User: The target is a THAP4-like heme-binding beta-barrel domain-containing protein from Hymenoptera.

Target sequence: MIRVPLHKALESLAWLEGTWRTENQGSGKYPTIKDFNYYDEISFMSLGQPMFNYTAQSFSNSDLKKPMHRETGFLKVNPGTNQVTLISAHNFGLTTIECGEITDKTINLNSTDITRIKEAKVPHVTQVRREFKLHDNCLEYVFYMATSNTPVLTEHLQAKYTKVSEEK

Starting binder: GDDDLEEEFEELVEEMEEALEEGPDEEEAEEYMELLEDILQRAQDNKDEYLAIRVQAFAAEFLFAFQDMQLAQQ

Here is the predicted structure of the unmutated complex.
């Protein structure tokens, strides 16, 4: 695996770099209990550019293979500012552009553009908001949605992730 | 009766939230995740973006809560 150094524009987001899972790994306080193979995962990978490659995937499970949710894109920083843009696509055919800002160890993002595959079923997602926050060594994630049927942005997720330990 | 997929999901969420209060074991948690996977696949097959996101979101919340409870029992 080729190591790619973090771009200088991402220094205020260095805490975000890596892979985060819904299981506790490498904390040192609690040993991981394992025969359970399901986890949800979010990753921010350095590209040597003022952006991370962003991926998220759910239901990581055995080789017996059920389709997983996948989201992929880029979390971009406008160099010299606290402004961020997340560009992403979901494997079920939704794509978003979300803009916002970095404040301390918090990123807030609000959708500016949402589009989808042609045959998408109603109700359509019309607005999203996300918050990523580092708290107590966990990545806390809050997700809000509005739809064509319920056009008020409401909270739909509150999740926590711990960073996967890297060994070299 | 004539359950739609959204009702099936909402009923499962209620059951899973109750299970978290009692502390499910690994086998029970796996069975719940298999049910969520099935609903997710069916939502994706139906091009139902809203339900797909809701299933993914709840799965992440359940997984972290389950792991947190397992660690607390040690």
């Amino acid at each position: 695996m080729i190591r790619v150094p973090l771009h200088k524009a991402l220094e205020s987001l260095a805490w975000l770099e890596g892979t985060w899972r819904t299981e506790n790994q490498g904390s040192g306080k609690y040993p991981t209990i394992k025969d359970f193979n399901y986890y949800d995962e979010i990753s921010f990978m350095s590209l040597g550019q003022p952006m991370f490659n962003y991926t998220a995937q759910s239901f990581s499970n055995s080789d017996l293979k059920k389709p997983m949710h996948r989201e992929t894109g880029f979390l971009k920083v406008n160099p010299g500012t606290n402004q961020v843009t997340l560009i992403s696509a979901h494997n079920f055919g939704l794509t978003t552009i979300e803009c916002g800002e970095i404040t301390d160890k918090t990123i807030n993002l609000n959708s500016t553009d949402i589009t989808r595959i042609k045959e998408a079923k109603v109700p359509h997602v019309t607005q999203v908001r996300r918050e990523f926050k580092l708290h107590d060594n966990c990545l806390e994630y809050v997700f809000y949605m509005a739809t064509s049927n319920t056009p008020v942005l409401t909270e739909h997720l509150q999740a926590k992730y711990t960073k996967v330990s890297e060994e070299k | 009766g004539d359950d739609d997929l959204e009702e099936e999901f909402e009923e499962l969420v209620e059951e899973m939230e109750e299970a978290l209060e009692e502390g499910p074991d690994e086998e029970e948690a796996e069975e719940y995740m298999e049910l969520l996977e099935d609903i997710l696949q069916r939502a994706q097959d139906n091009k139902d973006e809203y339900l797909a996101i809701r299933v993914q979101a709840f799965a992440a919340e359940f997984l972290f809560a389950f792991q947190d409870m397992q660690l607390a029992q040690q």

All structures and binding changes here are computed predictions, unconfirmed by measurement.

Does the candidate Ile53Leu + Glu61Asp + Phe64Asp lose affinity for the target?

Expert: Yes, a large loss is predicted. Binder Ile53 packs against target Phe92, Phe143 and Met145, Phe64 lies on target Thr22 and Lys160, and Glu61 only grazes the target. The candidate has no reliable pose. Replacing a contacting ring with a small acid may be costly, but the mutations cannot be separated.

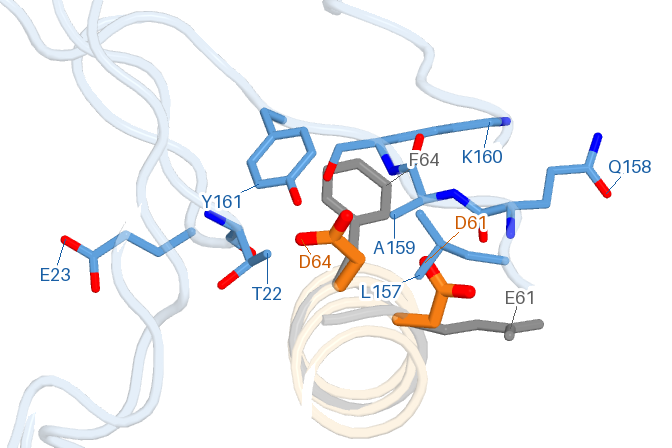
Phe64Asp and Glu61Asp overlaid on the starting pose near target Thr22, Leu157 and Lys160, with old side chains gray, new ones orange and target residues blue. Each close-up shows one of several predicted models, with close polar atoms joined by dashes; some don't hold up in repeat predictions, and the text doesn't count them.

User: What is the expected effect of Leu40Ile + Arg54Leu + Leu63Arg?

Expert: It is expected to diminish binding. Binder position 40 trades target Phe59 and His69 for Met68, while 54 remains marginal. Arg63 keeps target Phe36 and Tyr38 but loses Thr22, Tyr39 and Asp40. A charge may suit this aromatic patch poorly.

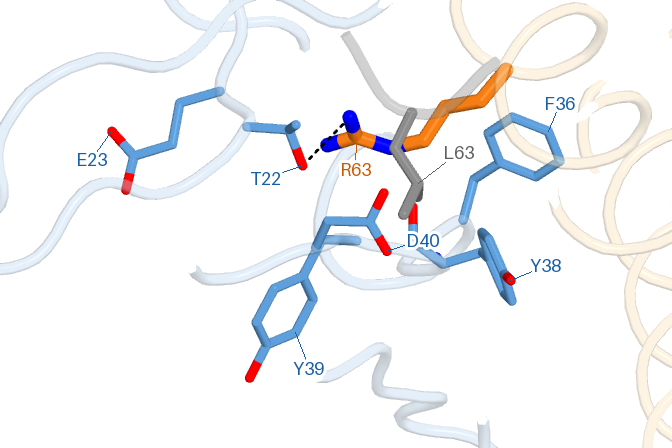
Leu63Arg beside target Phe36, Tyr38 and Asp40.

User: In what direction, if any, would Phe64Glu move binding?

Expert: Sharply downward, by prediction. The ring's packing on target Thr22 and Lys160 gives way to no dependable pose. Both acids tried here accompany large losses, suggesting that nonpolar packing matters more than a possible charge pair with the lysine.

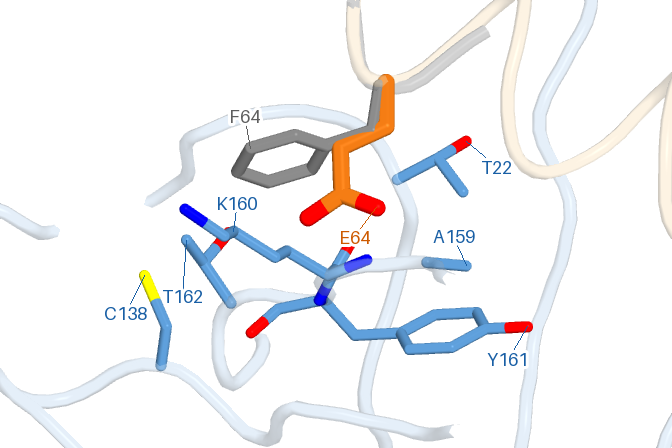
Phe64Glu overlaid on the starting pose near target Thr22 and Lys160.

User: Does Glu26Phe + Asp48Pro + Phe66Glu bind more strongly than the incumbent?

Expert: No, predicted binding weakens greatly. Removing binder Glu26 should ease repulsion from target Asp35, but the candidate also gives up Asp48's salt bridge to target Lys121 and Phe66's ring against target Phe36. No convincing pose emerges to show which matters.

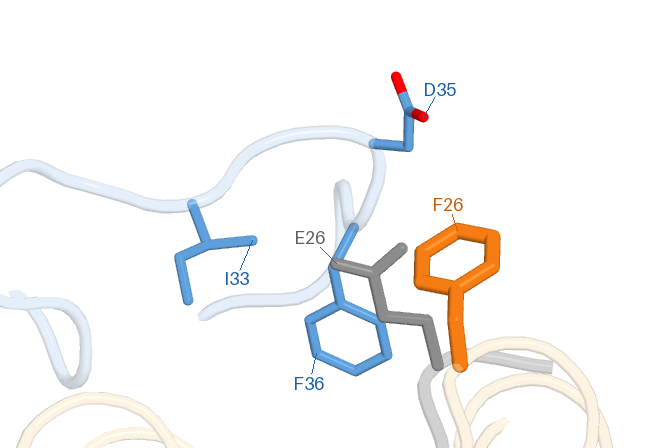
Glu26Phe overlaid on the starting pose near target Ile33, Asp35 and Phe36.

User: Does Leu71Val reduce binding?

Expert: No, predicted binding roughly holds. Leu71, near the binder's end, touches target Asn24, whereas the shorter valine makes no lasting contact. That contact seems dispensable, and the starting design remains the incumbent.

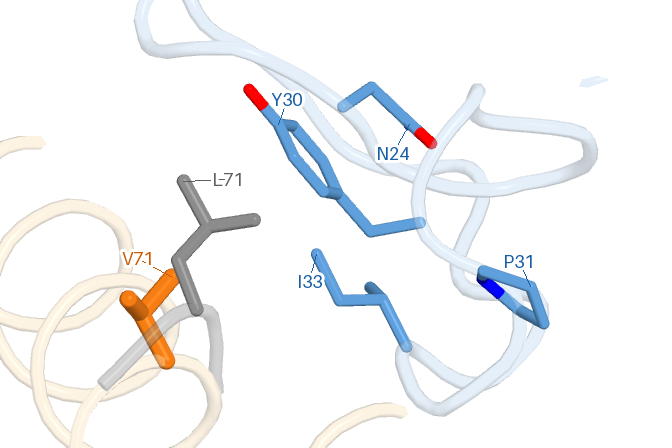
Leu71Val near target Asn24.

User: Where does Gln44His stand relative to the incumbent?

Expert: About level in the predictions. The glutamine, on binder helix 2, only brushes the target, while histidine rests against target Asn91 and Phe92. The added contact brings no clear benefit and is not kept.

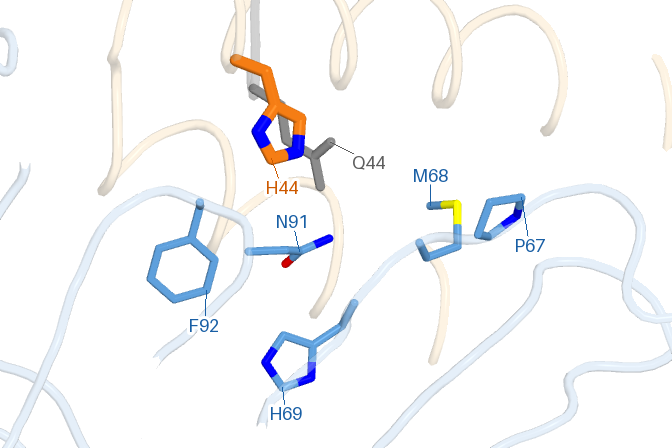
Gln44His beside target Asn91 and Phe92.

User: Does Glu30Asn + Glu37Ala + Leu63Ala lose affinity?

Expert: No, it gains predicted affinity and becomes the incumbent. Binder Glu30 packs on target Phe36 and Tyr38, whereas Asn30 hydrogen-bonds to the backbone of target Asp35 and Asn37. Ala37 gives up a hydrogen bond to target Tyr38 and touches Met68. Ala63 keeps only target Phe36 and Tyr38. A neutral amide plausibly suits this acid-bearing loop, though the credit belongs to the set.

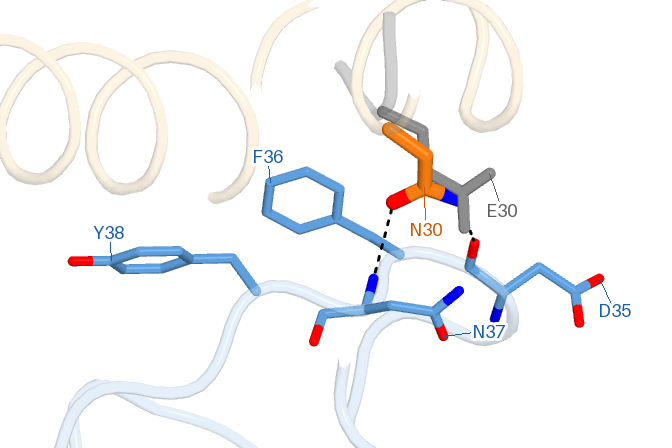
Glu30Asn beside target Asp35, Phe36 and Asn37.

User: What effect is expected from Asn30Val + Ala52Leu + Phe66Gly?

Expert: Greatly diminished binding is expected, with no trustworthy pose. Valine cannot make Asn30's side-chain hydrogen bonds, leucine may crowd target Phe92 where Ala52 fits, and glycine removes the ring against target Phe36 while probably loosening the helix. Any could contribute.

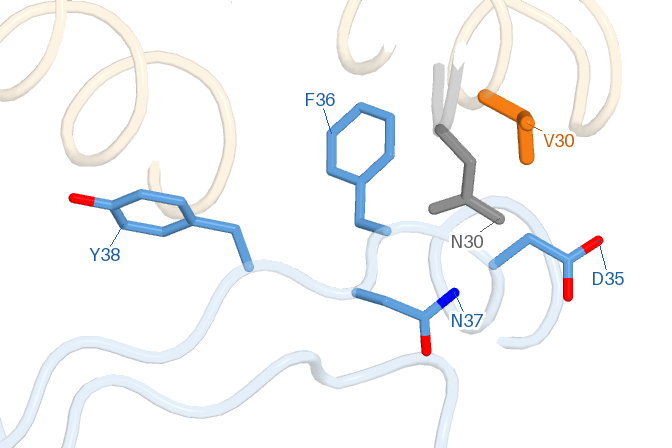
Asn30Val near target Asp35, Phe36 and Asn37.

User: Which way would Gln56Asn move binding?

Expert: Downward, in the model. Like the glutamine, Asn56 hydrogen-bonds to target His69, and it adds a bond to Ser58. However, binder Glu49 loses contact with target His124, and Ala60 with target Leu157. The shorter side chain may make its bonds at the expense of packing along binder helix 3.

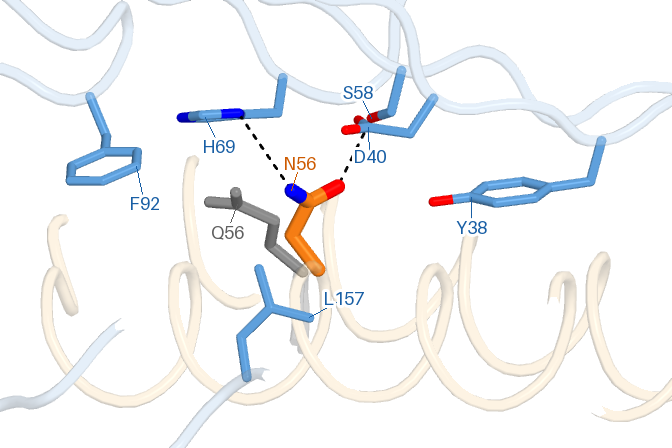
Gln56Asn beside target Ser58 and His69.

User: Does Tyr50Val + Ile53Phe + Ala57Phe bring stronger binding than the incumbent?

Expert: Yes, stronger binding is predicted, and all three mutations carry forward. Binder position 53 extends its reach from target Phe92 and Met145 to His90, Leu94, Val125 and Phe143. Position 57, previously touching only target Leu157, adds Phe143, Met145, Glu155 and His156. Val50 keeps target Pro123 and Thr147, trading Met145 for His124. The two rings probably fill a largely hydrophobic stretch of the barrel more completely.

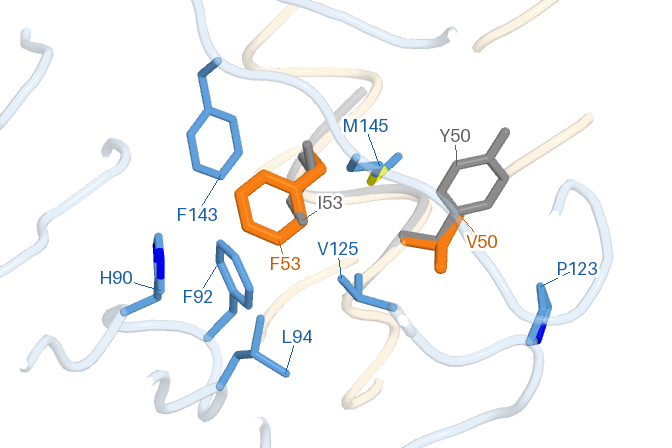
Ile53Phe and Tyr50Val among target Phe92, Pro123, Phe143 and Met145.

User: Does Asn30His + Gln44Asp + Phe57Leu reduce binding?

Expert: Yes, a large reduction is predicted. His30 loses the hydrogen bonds to the target backbone, and Asp44 loses the bond Gln44 now makes to target Asn91. Leu57 retains only target Phe143 and Leu157. Three sites weaken together, so none can take the blame alone.

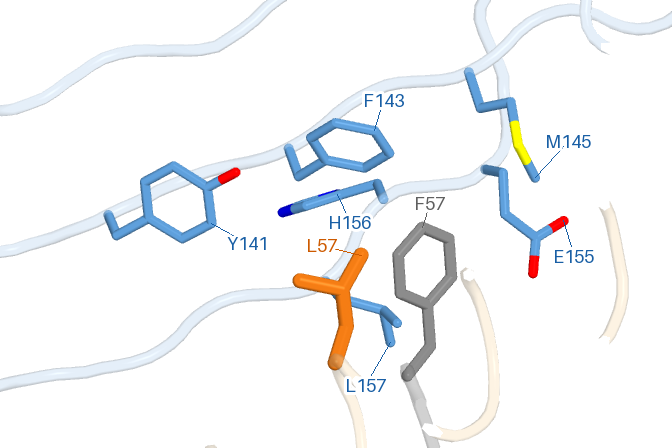
Phe57Leu near target Phe143, Met145 and Leu157.

User: Where does Gln44Trp + Gln56His + Phe57Gln stand against the incumbent?

Expert: Far behind in predicted binding. Trp44 adds packing on target Met68 but drops the hydrogen bond to Asn91, and His56 touches target His69 without bonding to it. Gln57 bonds to target His156 but loses Met145 and Glu155. One polar bond probably cannot replace the ring's broad coverage.

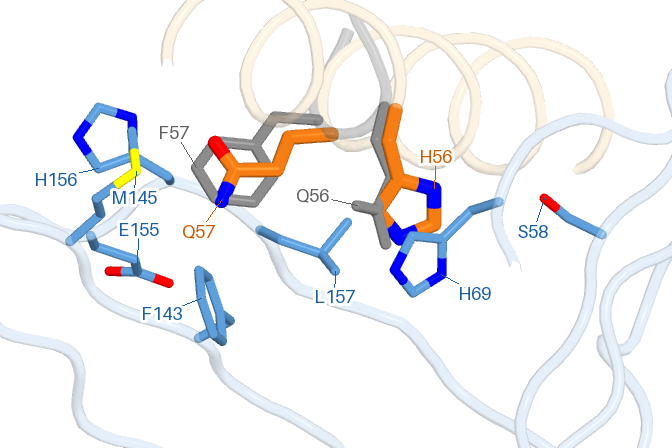
Phe57Gln and Gln56His near target His69, Phe143 and His156.

User: Does Lys47Gly + Val50Ala + Gln67Ala lose affinity?

Expert: Yes, the predicted loss is large. Gly47, in the binder's loop, keeps the backbone hydrogen bond with target Lys121 but loses packing on Ile117 and Glu119. Ala50 hardly reaches the target, and Ala67 keeps target Asn24 but not Glu23. Together the smaller side chains likely leave too little contact.

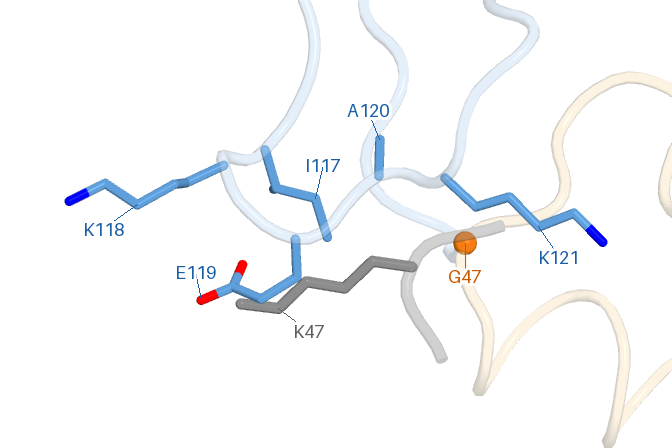
Lys47Gly beside target Ile117, Glu119 and Lys121.

User: What is Val50Ile expected to do?

Expert: It is expected to diminish binding greatly. Isoleucine touches the same target residues, Pro123, His124 and Thr147, but the pose shifts and binder Gln44 loses its bond to target Asn91. The contacts do not explain so large a loss. Size alone is doubtful too, since earlier incumbents accommodate tyrosine here, albeit with different neighbors.

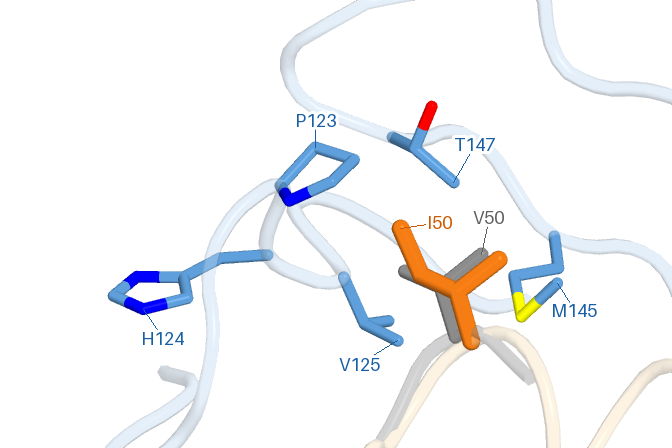
Val50Ile beside target Pro123, His124 and Thr147.

User: In what direction would Leu40Phe move binding?

Expert: Upward, by prediction, making this the incumbent. Binder Leu40 touches only target Met68, while phenylalanine also reaches His69, Asn91 and Phe92. Binder Glu34 gains a hydrogen bond to target Asn61 as well. The larger ring appears to fill space that leucine leaves open.

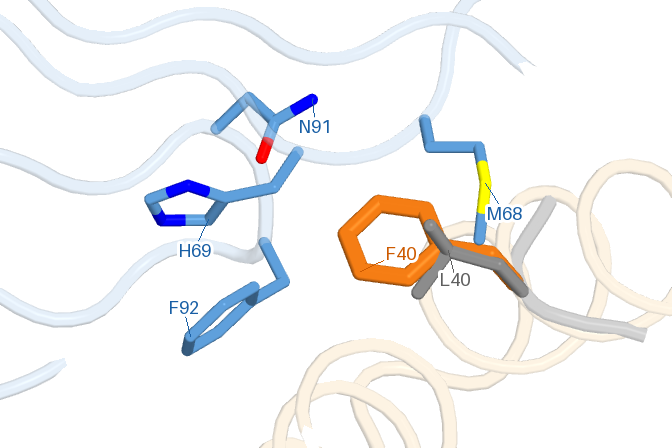
Leu40Phe among target Met68, His69, Asn91 and Phe92.

User: Does Ala60His give stronger binding than the incumbent?

Expert: No, predicted binding is about the same. Histidine keeps alanine's contact with target Leu157, touches Ala159 and hydrogen-bonds to Asp40. The cost of taking polar groups out of water may offset the gain. Alanine stays.

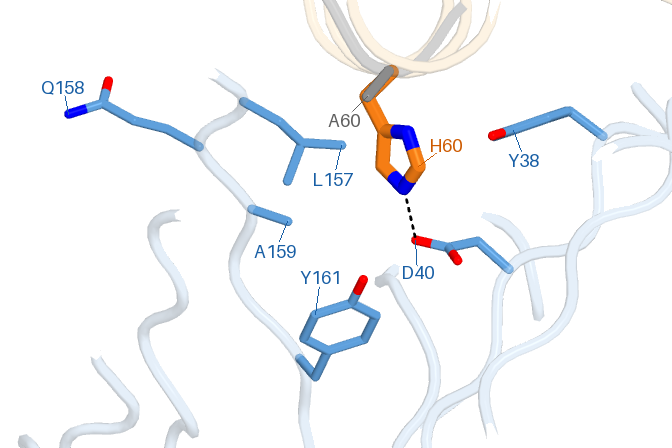
Ala60His beside target Asp40, Leu157 and Ala159.

User: Does Met33Asn + Phe66Trp + Gln67Tyr reduce binding?

Expert: Yes, sharply, according to the prediction. Binder Met33 packs on target Phe36, Tyr38 and Ser60, which Asn33 only skims, and nearby binder Asn30 loses both hydrogen bonds to the target backbone. Trp66 still meets target Phe36, and Tyr67 adds target Glu23 and Tyr30. Losing the methionine's nonpolar support is a plausible cause, though it is not isolated.

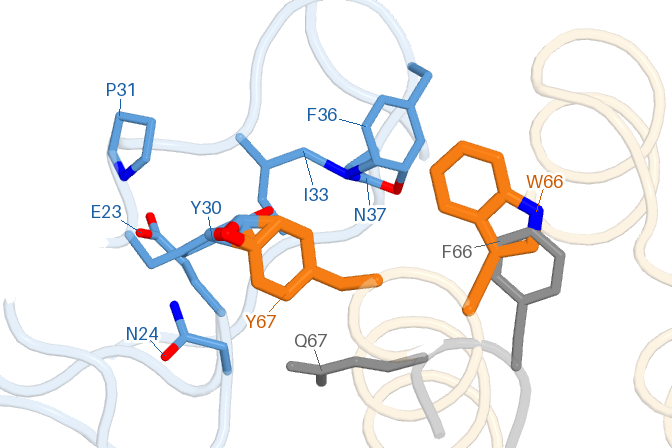
Gln67Tyr and Phe66Trp near target Asn24, Tyr30, Ile33 and Phe36.

User: Where does Phe40Tyr + Asp48Tyr + Glu49Phe stand relative to the incumbent?

Expert: Behind it in predicted binding. Tyr40 hydrogen-bonds to target His69 and Asn91 but leaves Phe92. Tyr48 touches target Lys121, where Asp48 now has no stable contact. Phe49 gains some packing but forfeits Glu49's salt bridge to target Arg116 and hydrogen bond to the backbone of Val125. Those polar anchors may be worth more than the new contacts.

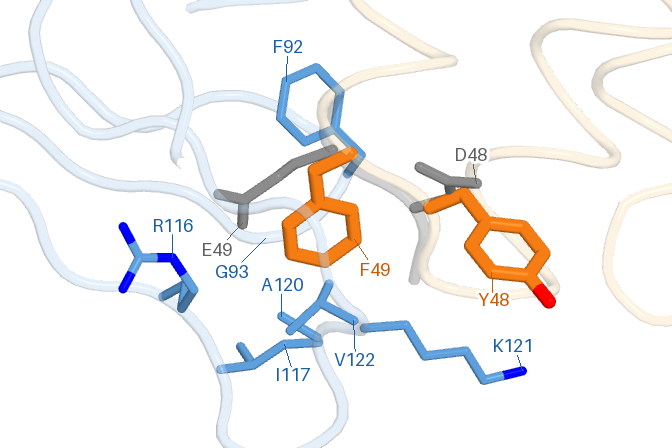
Glu49Phe and Asp48Tyr near target Phe92, Arg116 and Lys121.

User: Which design is best overall?

Expert: The one carrying Glu30Asn + Glu37Ala + Leu40Phe + Tyr50Val + Ile53Phe + Ala57Phe + Leu63Ala. It has a confidently modelled interface and is predicted to bind far better than the start.

Final binder: GDDDLEEEFEELVEEMEEALEEGPDEEEANEYMELLADIFQRAQDNKDEVLAFRVQFFAAEFAFAFQDMQLAQQ

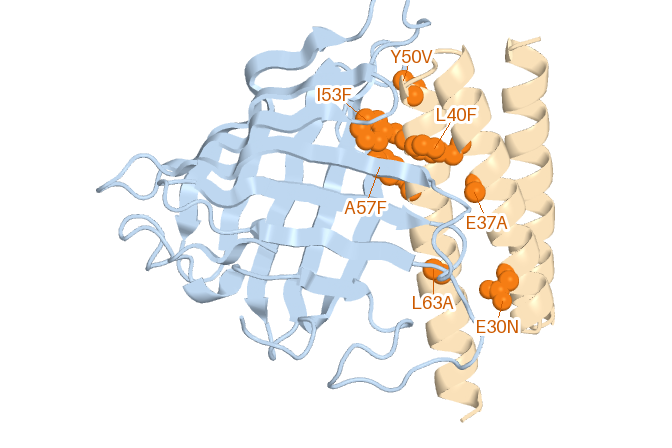
The whole final complex, with the target pale blue, the binder pale orange and side chains that differ from the start as orange spheres.

User: What does this target want from a binder?

Expert: The predictions favor an aromatic core: binder Phe53 and Phe57 against the patch around target Phe143 and Met145, and Phe40 against target Met68, His69 and Phe92. Beside it, they favor valine at binder position 50 and glutamine at 56, where even the close relatives isoleucine and asparagine fare worse. Binder position 64 appears to need its ring.

Around that core, they favor binder Asn30 bonding to the target backbone, Met33 and Phe66 packing on target Phe36, Glu49 pairing with target Arg116, Lys47 lying along the target's Ile117 to Lys121 loop, and alanines at 37 and 63. Evidence for these, as for Phe53 and Phe57, comes from combined mutations and is less certain.

They argue against acids at binder position 64 and, more tentatively, against smaller side chains at 57 or polar replacements for nonpolar packing residues. Extra contacts alone are not enough, since histidine at binder position 44 or 60 adds them without a clear predicted gain.